Fitting an antibody Fv to a Nitrosomonas phage tail assembly chaperone

The site on this phage tail assembly chaperone from Nitrosomonas poses a problem of mixed chemistry. Its largely helical surface places aromatic and aliphatic side chains beside acidic and basic ones, so a partner must cover nonpolar patches while accommodating nearby charges.

Target sequence: MFKIEQQKTVIWPVPVSIPRDGGRITRSTFDAEFELLPQNEFTAIYQQDGGNDEDLLRRVLVGWQGVADPDGDPFDYSEERRELLIGIPYVRTALVSAYLDCSFGKAAARKN

Starting Fv: VH: EVQLEQSGAELMKPGASVKISCKATGYTFTDDYIEWIKQRPGHSLEWIGEIDPEDGDTYYNEKVKGKVTFTADASSNTAYMQLSSLTSEDSAVYYCARGQSALEYWGQGTTLTVSS VL: DIELTQSPATLSVTPGDSVSLSCRASQSVDFSLHWYQQKSHESPRLLIKYAMFSMSGIPSRFSGSGSGTDFTLSINSVETEDFGVYFCQQSGSSSWTFGGGTKLDIK

Backbone model:
Amino acid sequence: MFKIEQQKTVIWPVPVSIPRDGGRITRSTFDAEFELLPQNEFTAIYQQDGGNDEDLLRRVLVGWQGVADPDGDPFDYSEERRELLIGIPYVRTALVSAYLDCSFGKAAARKN
Amino acid sequence: EVQLEQSGAELMKPGASVKISCKATGYTFTDDYIEWIKQRPGHSLEWIGEIDPEDGDTYYNEKVKGKVTFTADASSNTAYMQLSSLTSEDSAVYYCARGQSALEYWGQGTTLTVSS
Amino acid sequence: DIELTQSPATLSVTPGDSVSLSCRASQSVDFSLHWYQQKSHESPRLLIKYAMFSMSGIPSRFSGSGSGTDFTLSINSVETEDFGVYFCQQSGSSSWTFGGGTKLDIK
């Protein structure tokens, strides 16, 4: 019997710490849709020297909600727009941190 | 800015009970678990357990079963740890901390001294 | 419980030396291994989470590596502010554990 594997994605909050003058931090949150990788695929991305966070995010970041452009208009997910977001260092850091917690975090495991 | 502020040092007699508080600011209190950690002088850090402030669910390290009770009060953004039947083995610094797996934010610690 | 064995227990080094601190788990924890620094009279400070991801504000001389059971914290060119005790912690099981610590003394 052939069983079709259900593709699993998770909607997960991404708290962003925005750097400000004087070392201050402004926090803002949006929701990301992540596709969870098997451990061997995750490991393969980071086996090489210099591990590439952008390569991880290109693989796992498949949607978002609650992102706006500078004019306040919705900045809807697309692969082109994903490249813009992950190119911003503090956004990239926030997305990677959120993915790790989503994929490996204790609270995520306990909630299902 | 995320901060965890713990109650002050306690000097207690054996057999007593004590309640240590951990007040959270700078985030939505119910979004994350509060972890409790013990550190005796000359010993490593020991994870005691955790509470989900959203629903009050707790998980305790088996080594502390029956010794410790966690509670949380969402109206005051405060988690509590109660230690009962105190012995000298309970003398330690107790931390509250926050994180999904890695503990990014720590309280300042509460020193408990149990002496006769 | 998953035991974490840190070695060496103590390192005495001169500023500018490079060092490696080991943490070995009794069972695989995959990447769920985290590193902390604790200075005298302070709370632990998270340095690296999930084996290799440095926290914001951590000097670049700190790096982590490993997976499964063998993990390393590396400090390239130790500075005087780096002295203290370093702990590893696993979150790969429902019961979290810490290693015994490595004390870094600066000569």

All structures here are modelled, and each effect on binding is a computed judgment of the interface, not a measurement. Numbering is sequential along each chain. Antibody residues are labelled heavy or light, and the rest belong to the target. Each mutant is compared with the parent, the best design up to that point.

1. The first mutant changes heavy Y to R at position 33 and heavy Q to D at position 100. The tyrosine rests against target R110, while the glutamine meets D101 and makes a backbone hydrogen bond with K106. The pair is predicted to be neutral, and the parent stays. Heavy R33 lies near R110 and heavy D100 near D101, both like-charge pairings. A hydrogen bond from heavy D100 to the K106 backbone and a new contact between light W96 and R110 may offset the repulsion.

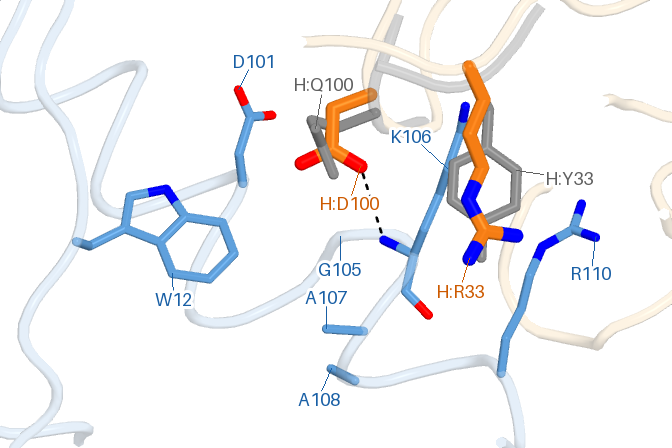
Heavy Y33R and Q100D near target D101, K106 and R110, with old side chains gray, new ones orange and target residues blue. Only one of the repeated predictions is pictured each time, with dashes for its possible hydrogen bonds; the text counts only contacts that most of the models share.

2. Light Y becomes Q at position 50, where the ring lies against target L100 and F104 and hydrogen-bonds to D101. The result is a large predicted loss, and the mutant is dropped. The model finds no reliable placement for the complex. Glutamine can still form hydrogen bonds, so the missing nonpolar surface is the likelier cause.

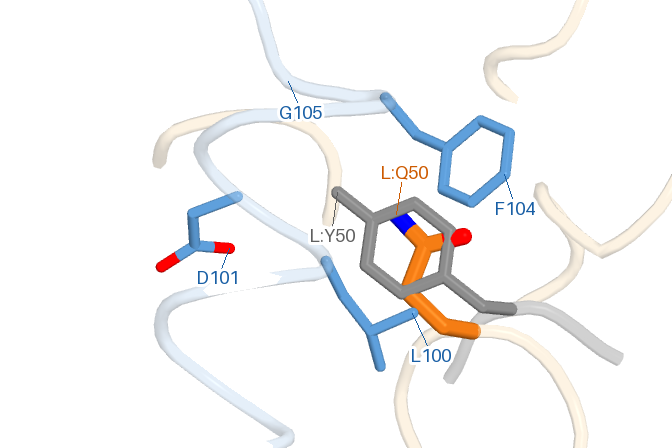
Light Y50Q with target L100, D101 and F104.

3. Heavy F goes to Y at position 29, and light F to Y at position 31. The first has no consistent target contact, while the second leans on F42 and T43. The modelled interaction gets much stronger, and this mutant becomes the parent. Heavy Y29 reaches P15. Light Y31 adds Q39 and F104 to its neighbors and hydrogen-bonds to T43, while heavy W47 and light W96 meet R110. Tyrosine plausibly suits a patch that is both aromatic and polar, but the credit cannot be divided between the mutations.

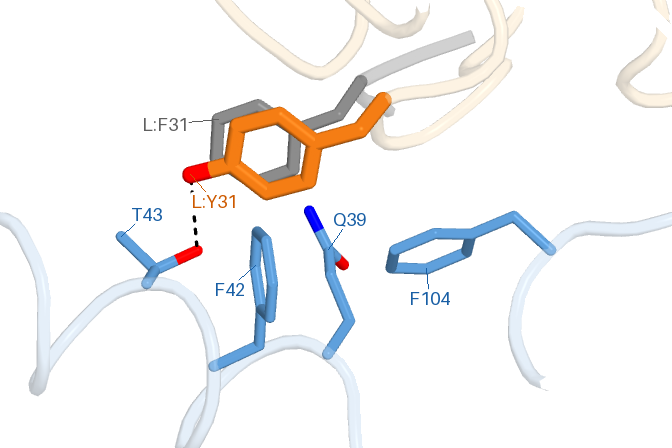
Light F31Y among target Q39, F42, T43 and F104.

4. The mutations are light S to L at position 93 and light S to G at position 95, replacing serines that only graze target R110. No predicted change follows, so the parent stands. The leucine brushes A108 and A109, and the glycine makes no lasting contact. Among other shifts, heavy Y59 reaches K111 and N112, and heavy E35 loses a salt bridge to K106. These serines appear peripheral.

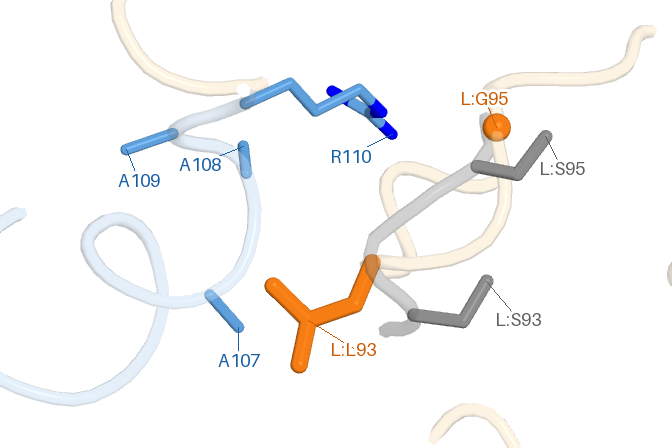
Light S93L and S95G beside target A108, A109 and R110.

5. Light Y changes to I at position 50, together with light W to E at position 96. The tyrosine touches target L100, F104 and D101, and the tryptophan lies along K106 and R110. The combination is predicted to be neutral and is not retained. Isoleucine keeps the nonpolar contacts but loses the hydrogen bond, and light F53 leaves F42 and Y46. Glutamate forms salt bridges with K106 and R110, which may compensate, so isoleucine alone is not shown to be harmless.

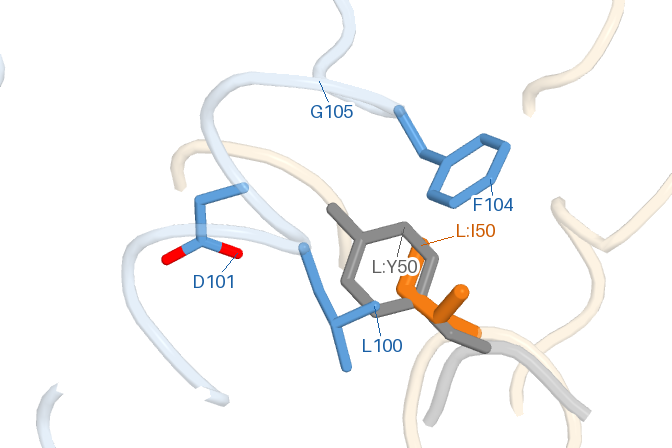
Light Y50I with target L100, D101 and F104.

6. Heavy S is replaced by R at position 101, where the serine lightly touches target F104, G105 and K106. This is predicted to be deleterious, and the parent is kept. Arginine presses against G105 and K106 and hydrogen-bonds to the K106 backbone, but the pose shifts and the bridge from heavy E35 to K106 disappears. The long side chain may fit only by displacing the interface.

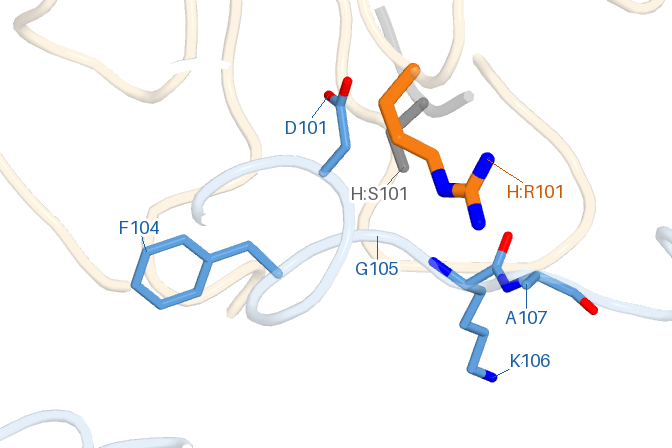
Heavy S101R near target F104, G105 and K106.

7. This mutant combines heavy Y to N at position 27 with light F to I at position 53. The tyrosine skims target R27, and the phenylalanine spans F42, Y46, V96 and L100. The modelled interaction gets weaker, and both mutations are discarded. Asparagine has no stable partner, and isoleucine holds only V96 and L100. Light Y31 also loses its bond to T43, although contacts appear elsewhere. Reduced aromatic coverage may matter, but neither mutation is tested alone.

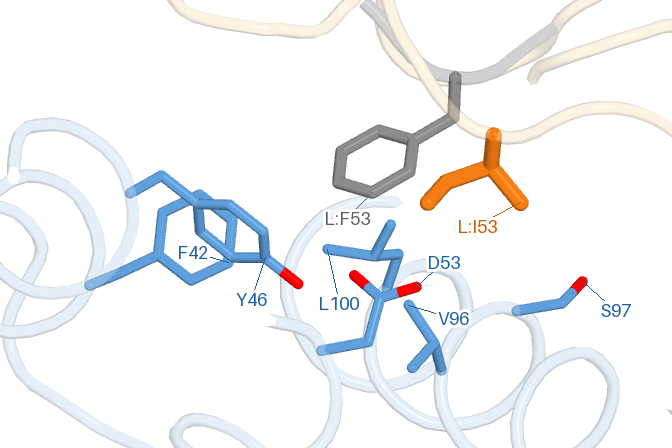
Light F53I facing target F42, Y46, V96 and L100.

8. Heavy Y becomes S at position 33, and light Y becomes M at position 50. The former now just reaches target K106, while the latter engages L100, F104 and D101. The pair gives a predicted loss and is set aside. Serine gains a backbone hydrogen bond to K106. Methionine keeps the nonpolar contacts without the bond to D101, and light F53 again leaves F42 and Y46. This resembles mutant 5 without its added salt bridges, which casts suspicion on methionine without isolating it.

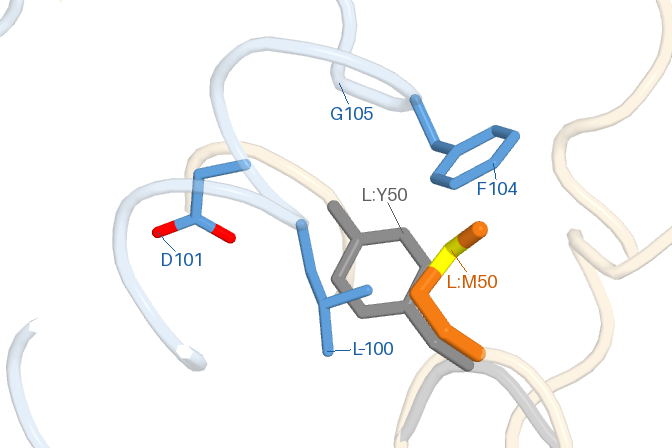
Light Y50M with target L100, D101 and F104.

9. Heavy Q goes to E at position 100, beside target D101. Light Y returns to F at position 31, where it contacts Q39, F42, T43 and F104. Predicted binding is about the same, and the parent remains. Phenylalanine retains only F42, whereas glutamate adds G105 and K106, including a hydrogen bond to the K106 backbone. Either the effects cancel or the hydroxyl of light Y31 matters less than its contacts suggest.

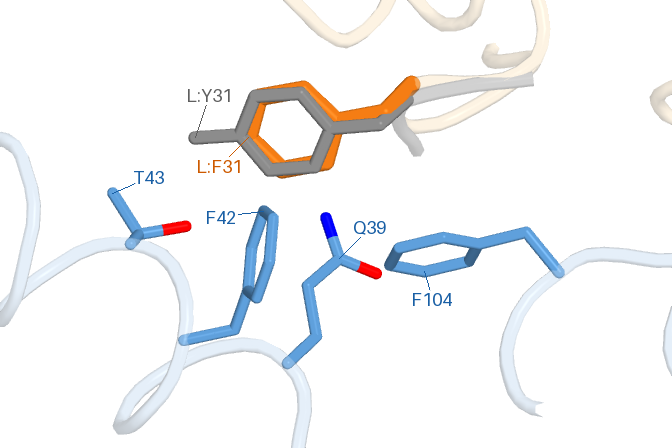
Light Y31F among target Q39, F42, T43 and F104.

10. The mutations are heavy E to Y at position 50 and heavy D to E at position 57. The glutamate forms salt bridges with target K106 and R110, and the aspartate has no regular partner. The predicted effect is neutral, so neither is adopted. Tyrosine settles against R110, and heavy E57 grazes K111. Heavy E35 picks up a bridge to R110, suggesting that one acid can cover for another.

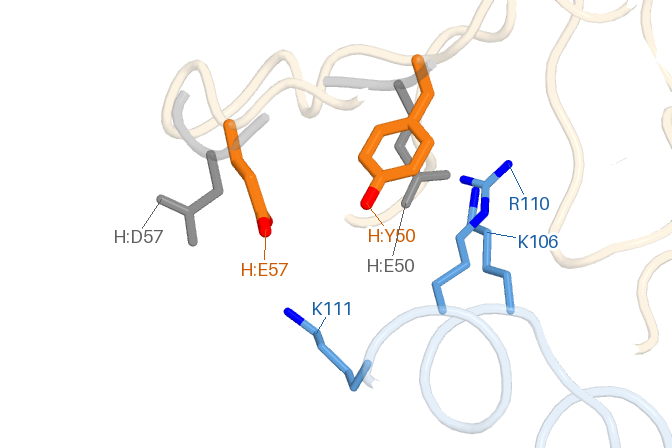
Heavy E50Y and D57E near target K106, R110 and K111.

11. Heavy Y changes to L at position 59, at the fringe of target R110. The modelled interaction is essentially unchanged, as is the parent. Leucine makes no persistent contact, and heavy W47 parts from R110. Neither the ring nor that neighboring contact seems to contribute much.

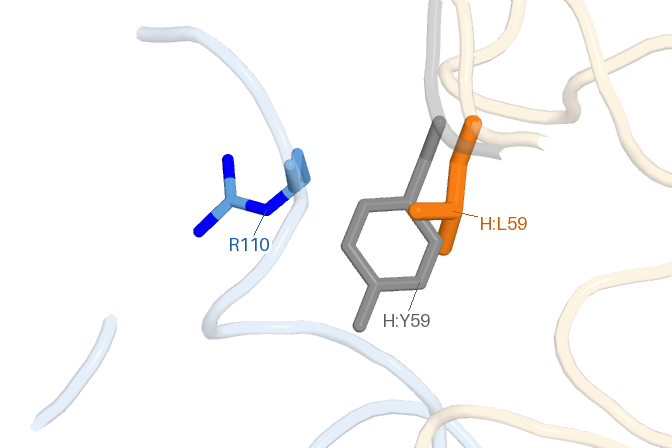
Heavy Y59L beside target R110.

12. Heavy S becomes L at position 101, again replacing a light touch on target F104, G105 and K106. A predicted loss results, and the mutant is rejected. Leucine sits against F104 and G105 and heavy Y29 gains P13, but heavy E35 loses its bridge to K106 and heavy W47 leaves R110. Since both charged and nonpolar replacements fare poorly, bulk is the probable difficulty.

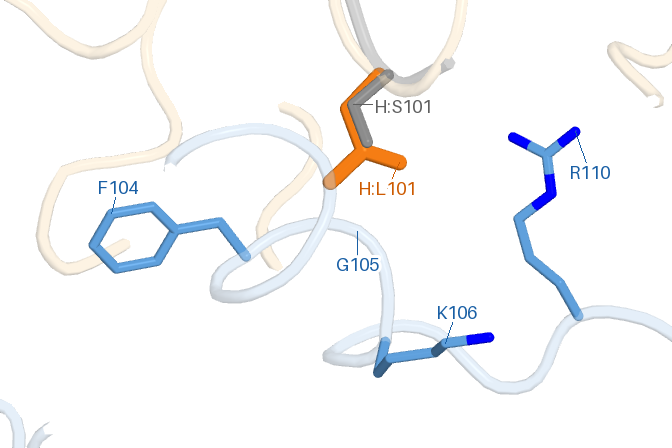
Heavy S101L near target F104, G105 and K106.

13. Heavy E is replaced by Y at position 35, the site of a salt bridge to target K106. The mutation is predicted to be neutral and is not carried forward. Tyrosine finds no steady partner. The bridge thus appears dispensable, perhaps because heavy E50 also pairs with K106, and its loss alone is unlikely to explain mutants 6 and 12.

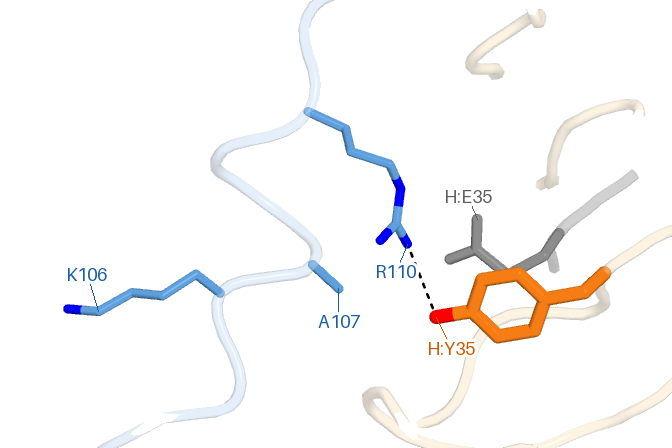
Heavy E35Y near target K106 and R110.

14. Heavy S goes to T at position 101, in loose contact with target F104, G105 and K106. This is predicted to be beneficial, and the mutant becomes the parent. Threonine fits more closely against G105 and K106. Its extra methyl group probably fills a small space that cannot comfortably hold leucine or arginine.

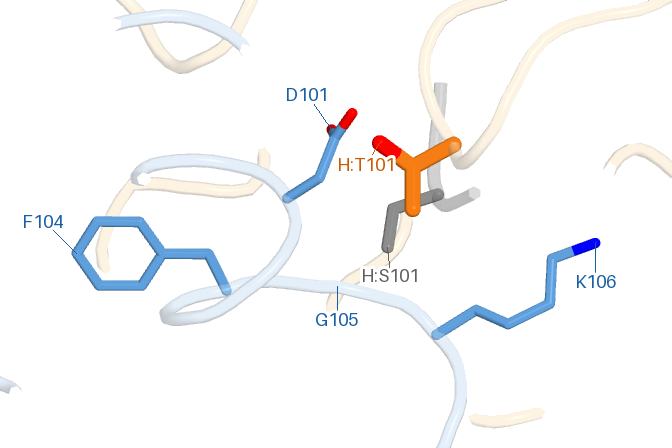
Heavy S101T with target F104, G105 and K106.

15. Heavy Y changes to S at position 33, and heavy Y to L at position 59. These rings make marginal contact with target K106 and R110, respectively. The pair brings a predicted gain and is kept. The new residues are equally marginal, but heavy Q100 now meets K106 and light S94 meets R110. Smaller side chains may let these neighbors approach. Leucine alone was neutral in an earlier parent, hinting that serine or the combination is responsible.

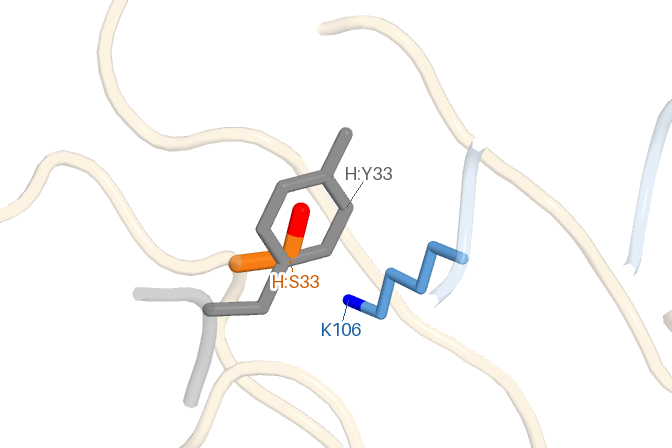
Heavy Y33S beside target K106.

Mutant 15 is the best design overall, with a confidently modelled interface and a large predicted gain over the start. It carries heavy Y29, S33, L59 and T101 and light Y31.

Final Fv: VH: EVQLEQSGAELMKPGASVKISCKATGYTYTDDSIEWIKQRPGHSLEWIGEIDPEDGDTLYNEKVKGKVTFTADASSNTAYMQLSSLTSEDSAVYYCARGQTALEYWGQGTTLTVSS VL: DIELTQSPATLSVTPGDSVSLSCRASQSVDYSLHWYQQKSHESPRLLIKYAMFSMSGIPSRFSGSGSGTDFTLSINSVETEDFGVYFCQQSGSSSWTFGGGTKLDIK

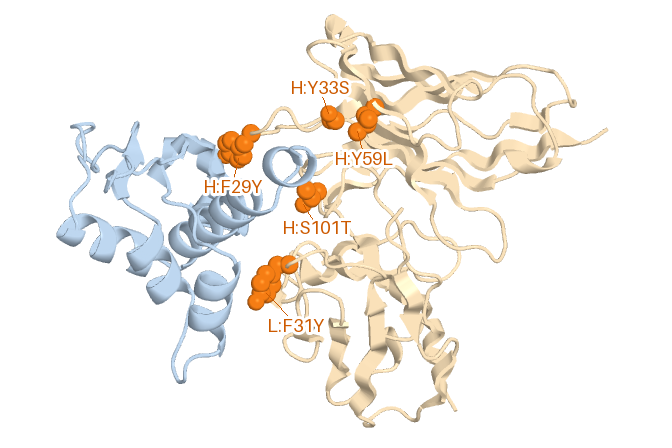
The final complex, with the target pale blue, the binder pale orange and side chains that differ from the start as orange spheres.

The predictions favor aromatic coverage of the target's helical face: light Y50 against L100 and F104 with a hydrogen bond to D101, and light F53 across F42, Y46, V96 and L100. Light Y31 near T43 and heavy Y29 near P15 are favored as a pair. Target K106 and R110 take acidic partners, here heavy E35 and E50, though either appears replaceable while the other remains. Heavy position 101 prefers a compact threonine against G105 and K106, and heavy positions 33 and 59 do well together without their rings. The choices to avoid, by prediction, are glutamine at light position 50, bulky residues at heavy position 101 and, less certainly, methionine at light position 50 or isoleucine at light position 53.